# Shaping a minibinder against a MobA-like protein

A tyrosine on an accessible β-strand marks the binding site on this target, a MobA-like NTP transferase domain-containing protein from Thermoprotei. Its backbone offers hydrogen bonds to a partner strand, while its ring offers a surface for side chains.

Target sequence: MRIGAVVLAAGEAKRFGKNKLIQNFMGKPIIIRVIESVSFLDRVIIVGKYIEELIPFLKNEIVIYNPKWMLGISESIKLGVRFFQDYDGVLIVLGDMPLLTSETIRKIIINFKESCSAVVPVYNNIRGNPVLISRKLYEQVFSLSGDIGAREILKKRSDLCFVECGVEVVTDVDTESDLTSLQQP

Starting binder, 65 residues: MKKKFKLIVYQEDFDDFEELKELLKKLFKYFGGDEEELEKALKEVEENSKNKKNKTYEFEFEYYD

Modelled complex:
């Protein structure tokens, strides 16, 4: 089975107030940590508002620019799925989740069965990210309006597969306070 | 060591093709791209917009670090 990773990095980071993805987390930019977690996969990075600031960190990557970054995350997801439309599945990875590891990513992939429309990581009964979307859902993704994300598609499915993961799948950086508190013991 | 940066742009995703032209100018300036290549790309964007033609642009930049 061929799985591609889509790293979503087009966001505006309104509550952070600046480009959060280039901020240092334990000695590396957040975006670099996320890319490293999926570096064993074919991958594409979706950028938007902060393309000029992000490019120095994306030197070995394939990058897609989303000029509609203001319209929400589903526009970025559609670009990534379009790039990997011949793959059996696409892993939708948020750029602001610095605790993701390649071990987490491999655990999600190994639980991908042909019966699954998607694989959803779970921590303490909370659905997390990244979500692995099977080819079965590509047409539904492509027909999303800008206001409707993948969550609505997943909520209507009876063929989701779930995998128990750690806190890394529900941990993102939204504010400077998050960034500081996540680096403390 | 030789490194690559690949940028993919879908012309149909832009509402204003002047925005696409401005993006290309910025990126060519940042990576020290050839001015003749930039002019060729800008002309192609203009022609495709006039003909209402969808186009996928793939720009590849090579550099050493």
């Amino acid at each position: 089975m061929r799985i591609g990773a889509v790293v979503l990095a087009a966001g505006e980071a309104k509550r952070f107030g600046k480009n959060k993805l280039i901020q240092n987390f334990m000695g590396k930019p957040i975006i670099i940590r996320v890319i490293e977690s999926v570096s064993f996969l074919d991958r594409v990075i979706i950028v938007g508002k902060y393309i000029e600031e992000l490019i120095p960190f994306l030197k070995n990557e394939i990058v897609i620019y989303n000029p509609k970054w203001m319209l929400g995350i589903s526009e970025s997801i559609k670009l990534g799925v379009r790039f990997f439309q011949d793959y059996d599945g696409v892993l939708i990875v948020l750029g602001d989740m610095p605790l993701l590891t390649s071990e987490t990513i491999r655990k999600i992939i190994i639980n991908f069965k042909e019966s699954c429309s998607a694989v959803v990581p779970v921590y303490n009964n909370i659905r997390g990210n990244p979500v692995l979307i099977s080819r079965k859902l590509y047409e539904q993704v492509f027909s999303l309006s800008g206001d409707i994300g993948a969550r609505e598609i997943l909520k209507k499915r009876s063929d989701l597969c779930f995998v128990e993961c750690g806190v890394e799948v529900v941990t993102d950086v939204d504010t400077e306070s998050d960034l500081t508190s996540l680096q403390q013991p | 060591m030789k490194k690559k940066f690949k940028l993919i742009v879908y012309q149909e995703d832009f509402d204003d093709f002047e925005e696409l032209k401005e993006l290309l100018k910025k990126l060519f300036k940042y990576f020290g791209g050839d001015e003749e290549e930039l002019e060729k790309a800008l002309k192609e964007v203009e022609e495709n917009s006039k003909n209402k033609k969808n186009k996928t642009y793939e720009f590849e930049f090579e550099y050493y670090d």

All structures here are computed, and every statement about binding comes from a prediction rather than a measurement.

The binder's first strand initially pairs with the target's backbone from Lys59 to that tyrosine, Tyr65. The binder's first helix covers target Ile51, Glu52 and Ile55, while binder Tyr10 and Glu12 reach target Arg82. Each trial mutates the parent, meaning the best binder so far.

## Trial 1. Ile8 to Val and Glu22 to Lys

Modeling suggests that, upon mutating Ile8 to Val and Glu22 to Lys, the binder retains its affinity. On the first strand, the shorter valine gives up target Ile62 and Phe83 but keeps Ile64 and the backbone hydrogen bonds to Val63 and Tyr65. Helix position 22 makes no lasting contact with either charge. The parent stays.

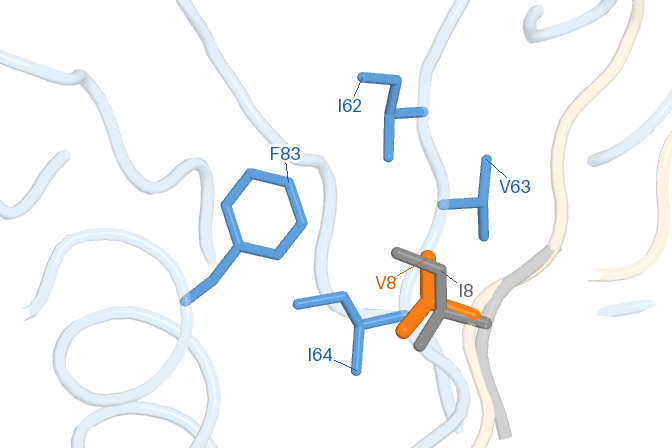
Ile8 to Val, with the old side chain gray, the new one orange, and target Ile62, Val63, Ile64 and Phe83 blue. Dashes in these pictures mark polar contacts in a single prediction; only those that persist from model to model count as bonds in the text.

## Trial 2. Ile8 to Val and Asn54 to Gly

As a result of Ile8 to Val and Asn54 to Gly, predicted affinity is neither gained nor lost. Loop position 54 does not engage the target. Valine again sheds target Ile62 and Phe83, which suggests that these contacts are dispensable. Neither mutation is kept.

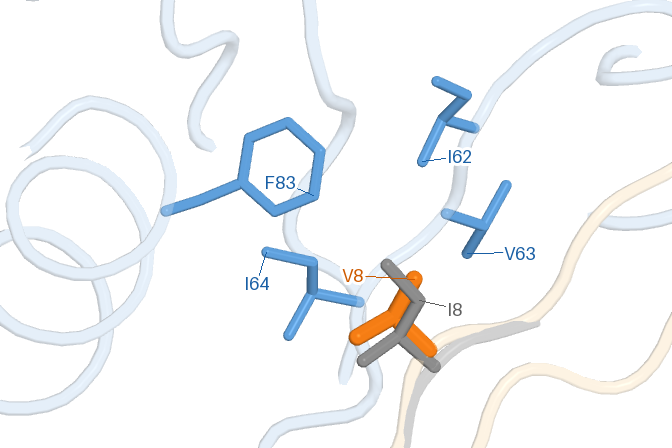
Ile8 to Val beside target Ile62, Val63, Ile64 and Phe83.

## Trial 3. Lys4 to Phe and Tyr63 to Arg

In this binder, Lys4 to Phe with Tyr63 to Arg does not appreciably alter predicted binding. First-strand position 4 only grazes the target loop around Asn60 in either form. On the second strand, arginine loses the tyrosine's packing and hydrogen bond with target Lys59, at no evident net cost. The parent stands.

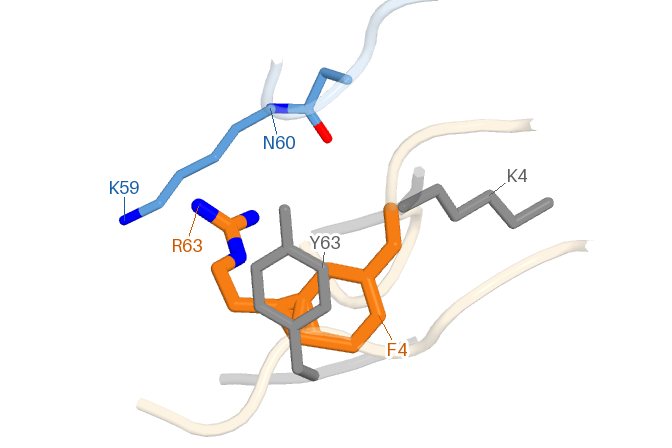
Lys4 to Phe and Tyr63 to Arg, with target Lys59 and Asn60.

## Trial 4. Lys26 to Phe and Thr56 to Met

Consider Lys26 to Phe and Thr56 to Met. Together they help predicted binding. In the helix, phenylalanine forfeits a salt bridge to target Glu52 but still lies against that residue and now reaches Ile55. Second-strand position 56 loses a faint contact with target Arg82. Covering more nonpolar surface plausibly explains the gain, although neither mutation is tested alone. This design becomes the parent.

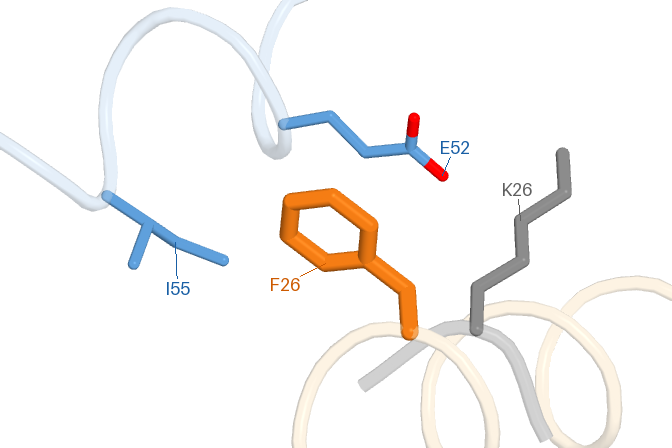
Lys26 to Phe beside target Glu52 and Ile55.

## Trial 5. Asp13 to Glu

Should the binder carry Asp13 to Glu, its affinity is expected to hold steady. The longer loop side chain keeps target Pro67, reaches Leu79, and trades a salt bridge with Arg82 for one with Lys68. It also approaches the like charge of target Glu75, which may cancel any benefit. Asp13 stays.

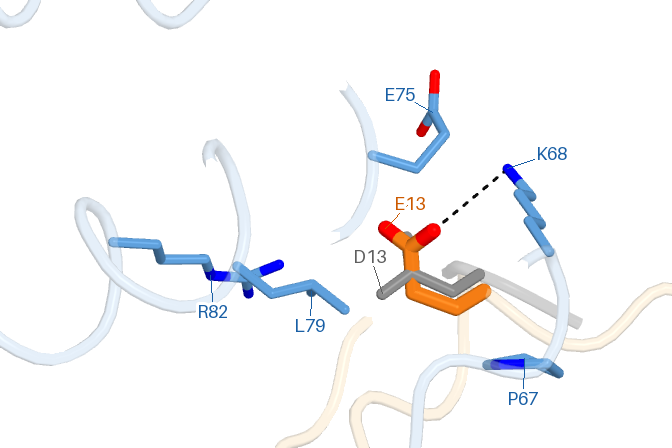
Asp13 to Glu among target Pro67, Lys68, Glu75, Leu79 and Arg82.

## Trial 6. Glu12 to Ser

In silico, Glu12 to Ser should lower affinity. The loop glutamate forms a salt bridge with target Arg82, whereas the short, neutral serine merely brushes target Lys68. Losing that charge pair is the likely cause, and the parent keeps Glu12.

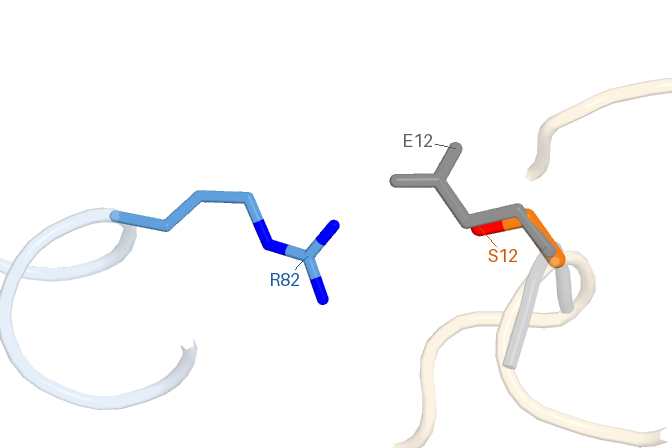
Glu12 to Ser, with target Arg82.

## Trial 7. Ile8 to Val and Leu23 to Ile

Modeling suggests that, with Ile8 to Val and Leu23 to Ile, the binder gains affinity. Val8 again releases target Ile62 and Phe83, while helix residue Ile23 meets target Ile51 and Tyr65 as leucine does. Elsewhere, binder Lys4, Asp13 and Phe31 pick up target Asn60, Lys68 and Lys59, respectively. Since valine appears neutral in earlier pairings, Ile23 may subtly reseat the helix, but its effect is not isolated. Both mutations enter the parent.

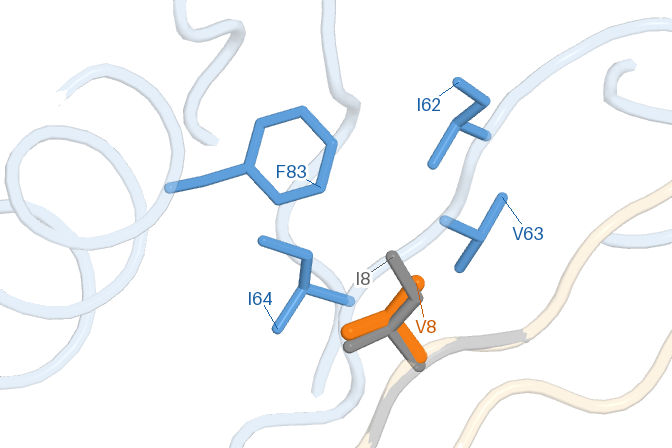
Ile8 to Val, with target Ile62, Val63, Ile64 and Phe83.

## Trial 8. Tyr10 to Ile and Glu12 to Leu

As a result of Tyr10 to Ile and Glu12 to Leu, predicted affinity is lost. On the first strand, isoleucine keeps target Ile64 and Leu79 but misses Arg82, and leucine in the loop cannot form the salt bridge. Both mutations thus withdraw from target Arg82, a likely cost given Trial 6. The parent is unchanged.

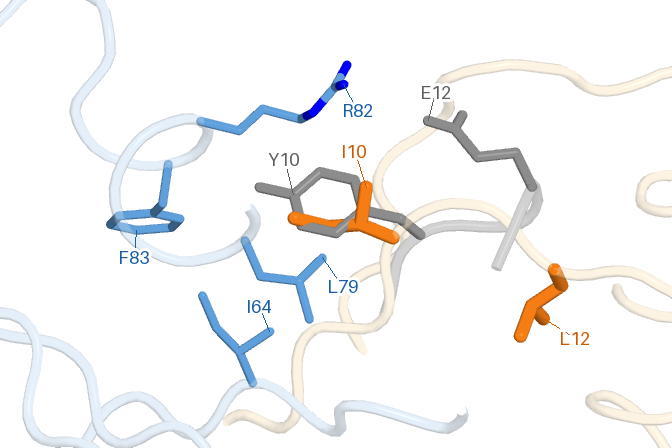
Tyr10 to Ile and Glu12 to Leu, with target Ile64, Leu79, Arg82 and Phe83.

## Trial 9. Val8 to Ala and Ile23 to Leu

In this binder, Val8 to Ala with Ile23 to Leu greatly reduces predicted binding. Alanine keeps its strand hydrogen bonds but no longer reaches target Ile64, and nearby binder contacts with target Asn60 and Glu61 disappear. Leu23 still meets target Ile51 and Tyr65. Alanine is probably too small, though the reversion at position 23 may contribute. Both are discarded.

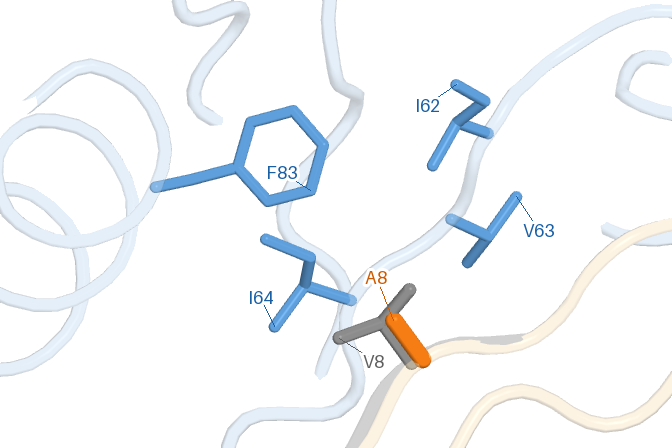
Val8 to Ala near target Ile62, Val63, Ile64 and Phe83.

## Trial 10. Val9 to Leu and Tyr63 to Leu

Take Val9 to Leu and Tyr63 to Leu. The pair hurts predicted binding. First-strand Leu9 makes fuller contact with target Tyr65, and second-strand Leu63 still rests on target Lys59. However, binder Phe5 loses target Leu58, and contacts around target Asn60 rearrange. The strand may sit less well, but the contacts give no clear cause. The parent stays.

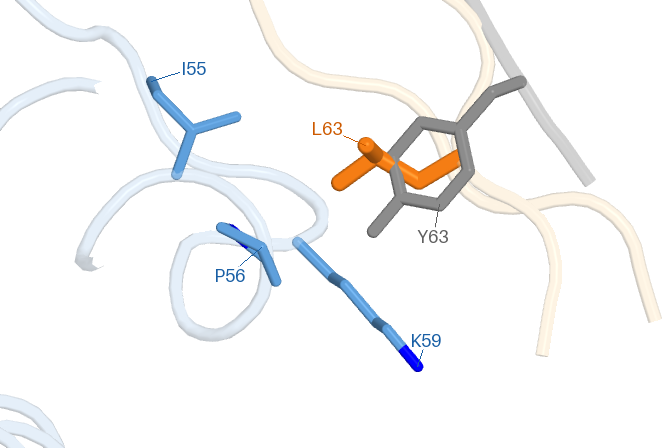
Tyr63 to Leu near target Ile55, Pro56 and Lys59, with the old binder overlaid on the new pose.

## Trial 11. Phe5 to Tyr

Should the binder carry Phe5 to Tyr, its affinity is predicted to fall sharply. This first-strand phenylalanine nestles among target Ile55, Leu58, Lys59 and Val63, of which tyrosine retains only Ile55. Binder Phe26 and Tyr30 also lose contacts, and a new salt bridge from binder Asp65 to target Lys59 does not compensate. The largely nonpolar pocket probably cannot accommodate the hydroxyl. Phe5 is retained.

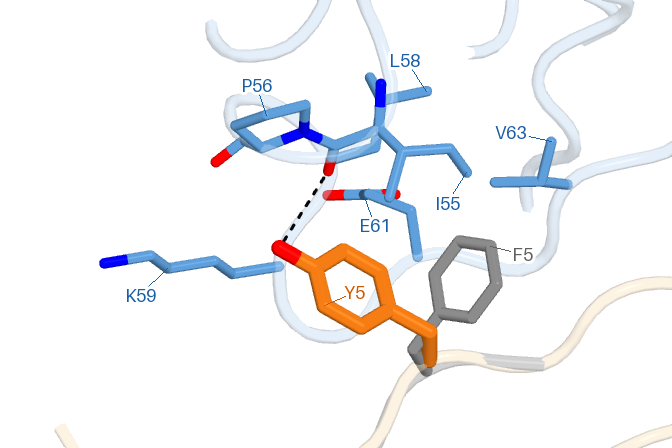
Phe5 to Tyr, with target Ile55, Pro56, Leu58, Lys59, Glu61 and Val63.

## Trial 12. Lys4 to Ser and Tyr10 to Ser

In silico, Lys4 to Ser with Tyr10 to Ser should lower affinity severely. Ser4 still hydrogen-bonds to target Asn60, but farther along the strand Ser10 abandons target Ile64, Leu79 and Arg82. Binder Val8 also loses its packing, and Glu12 and Asp13 their salt bridges. Removal of the ring seems the likelier cause, although the mutations are not separated. Neither is kept.

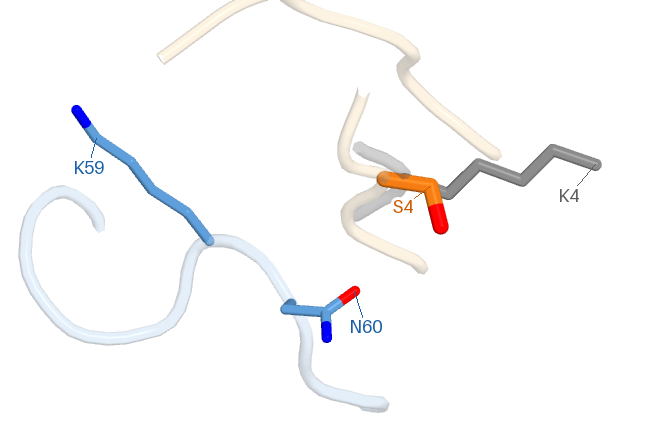
Lys4 to Ser beside target Lys59 and Asn60.

## Trial 13. Lys3 to Gly and Tyr30 to Phe

Modeling suggests that, after Lys3 to Gly and Tyr30 to Phe, the binder retains its affinity. Glycine loosens the first strand's contact with target Asn60. In the helix, phenylalanine covers target Ile55, Pro56 and Lys59 just as tyrosine does, so this hydroxyl appears optional. The parent stands.

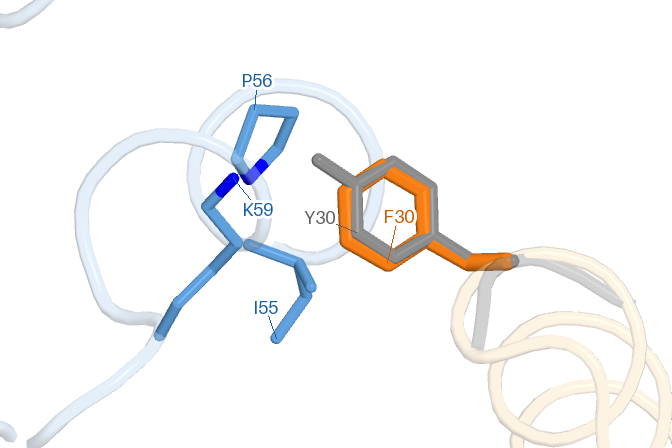
Tyr30 to Phe beside target Ile55, Pro56 and Lys59.

## Trial 14. Val8 to Ile and Tyr10 to Asp

As a result of Val8 to Ile and Tyr10 to Asp, computed affinity drops. Ile8 regains target Ile62 and Phe83. Asp10 keeps target Leu79 and forms a salt bridge with Arg82 but leaves Ile64, while the strand loses contacts with target Asn60 and Glu61. A charge may be a poor substitute for the ring, though either mutation could contribute. Both are discarded.

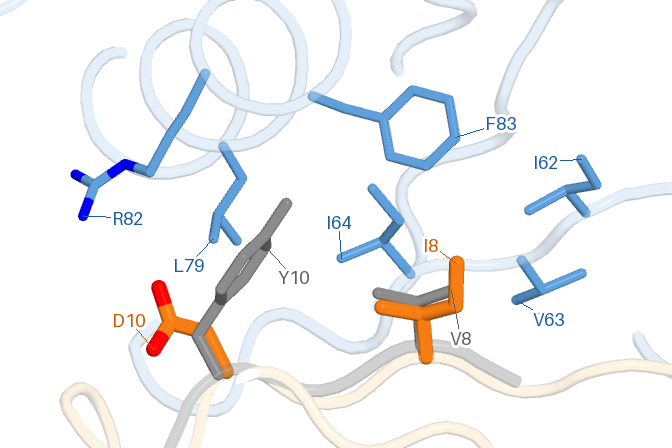
Val8 to Ile and Tyr10 to Asp, with target Ile62, Val63, Ile64, Leu79, Arg82 and Phe83.

## Trial 15. Phe5 to Met and Glu19 to Asn

In this binder, Phe5 to Met with Glu19 to Asn reduces predicted binding. Methionine touches the same pocket residues as phenylalanine. In the helix, Asn19 keeps a hydrogen bond to target Tyr65 but no longer lies against it. The loss could reflect methionine's flexibility, asparagine's shorter reach, or both. The parent stays.

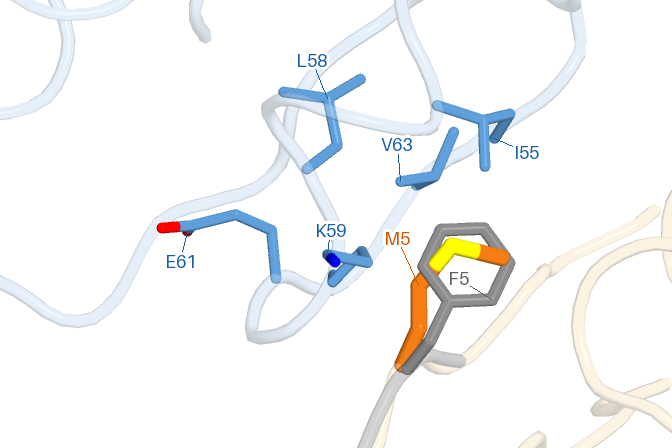
Phe5 to Met among target Ile55, Leu58, Lys59, Glu61 and Val63.

## Trial 16. Glu19 to Asp and Ile23 to Met

Consider the helix mutations Glu19 to Asp and Ile23 to Met. They hurt predicted binding badly. Aspartate loses both the hydrogen bond and the packing with target Tyr65, while methionine still meets target Ile51 and Tyr65. Binder Tyr30 and Phe31 also shed contacts, suggesting that the pair unsettles the helix. Neither is kept.

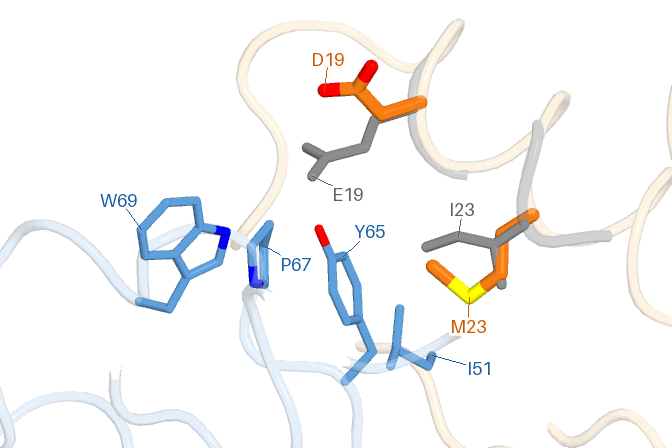
Ile23 to Met and Glu19 to Asp, with target Ile51, Tyr65, Pro67 and Trp69.

## Trial 17. Leu27 to Ile

Should the binder carry Leu27 to Ile, its affinity is expected to rise. Either side chain at this helix position rests against target Ile55, and binder Asp13 actually loses its salt bridge to target Lys68. The contacts do not explain the gain, though the different branching may fit more snugly. This design becomes the parent.

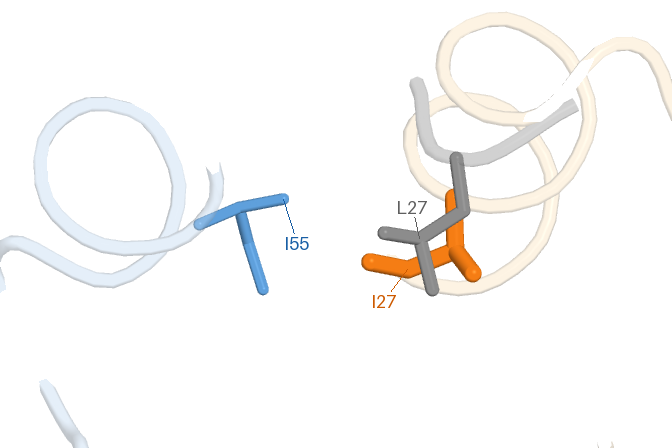
Leu27 to Ile beside target Ile55.

## Trial 18. Leu20 to Asn and Glu58 to Lys

In silico, Leu20 to Asn with Glu58 to Lys should lower affinity steeply. Neither original residue steadily touches the target. Asn20 in the helix only skims target Tyr65, as second-strand Lys58 does target Phe83. Yet binder Phe14 comes away from target Tyr65 and Pro67. The damage looks indirect, perhaps because a polar residue at position 20 disturbs the binder's own packing. The parent stands.

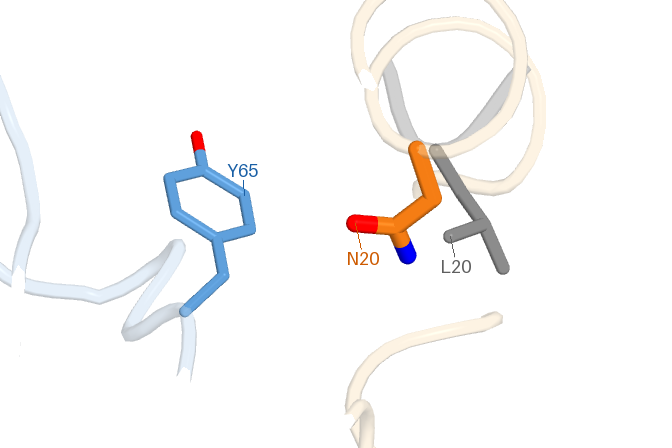
Leu20 to Asn near target Tyr65.

## The resulting design

The best design is that of Trial 17, which carries Ile8 to Val, Leu23 to Ile, Lys26 to Phe, Leu27 to Ile and Thr56 to Met. It is predicted to bind far better than the starting binder, and its interface is modeled with confidence.

Final sequence: MKKKFKLVVYQEDFDDFEELKEILKFIFKYFGGDEEELEKALKEVEENSKNKKNKMYEFEFEYYD

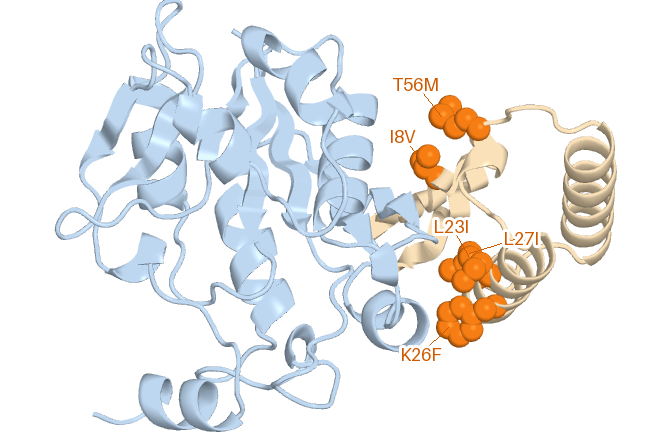
The final complex, with the target pale blue, the binder pale orange, and side chains that differ from the start as orange spheres.

## What this target wants

The predictions favor a binder strand that pairs with the backbone of target Glu61, Val63 and Tyr65. On that strand they favor phenylalanine at position 5 for the nonpolar pocket, valine or isoleucine at 8 to reach target Ile64, and tyrosine at 10 to span target Ile64, Leu79 and Arg82. A glutamate at loop position 12 supplies the charge partner for that arginine.

Along the binder's helix, the favored arrangement sets Glu19 and Ile23 against target Tyr65, and gathers Phe26, Ile27, Phe31 and either tyrosine or phenylalanine at 30 around target Ile55. Binder positions 3, 22 and 54 appear tolerant.

The predictions argue most directly against adding a hydroxyl to the binder's Phe5 or removing the charge of Glu12. With less certainty, because the evidence comes from paired mutations, they also disfavor alanine at binder position 8, loss of the ring at 10, a shorter side chain at 19 and a polar residue at 20.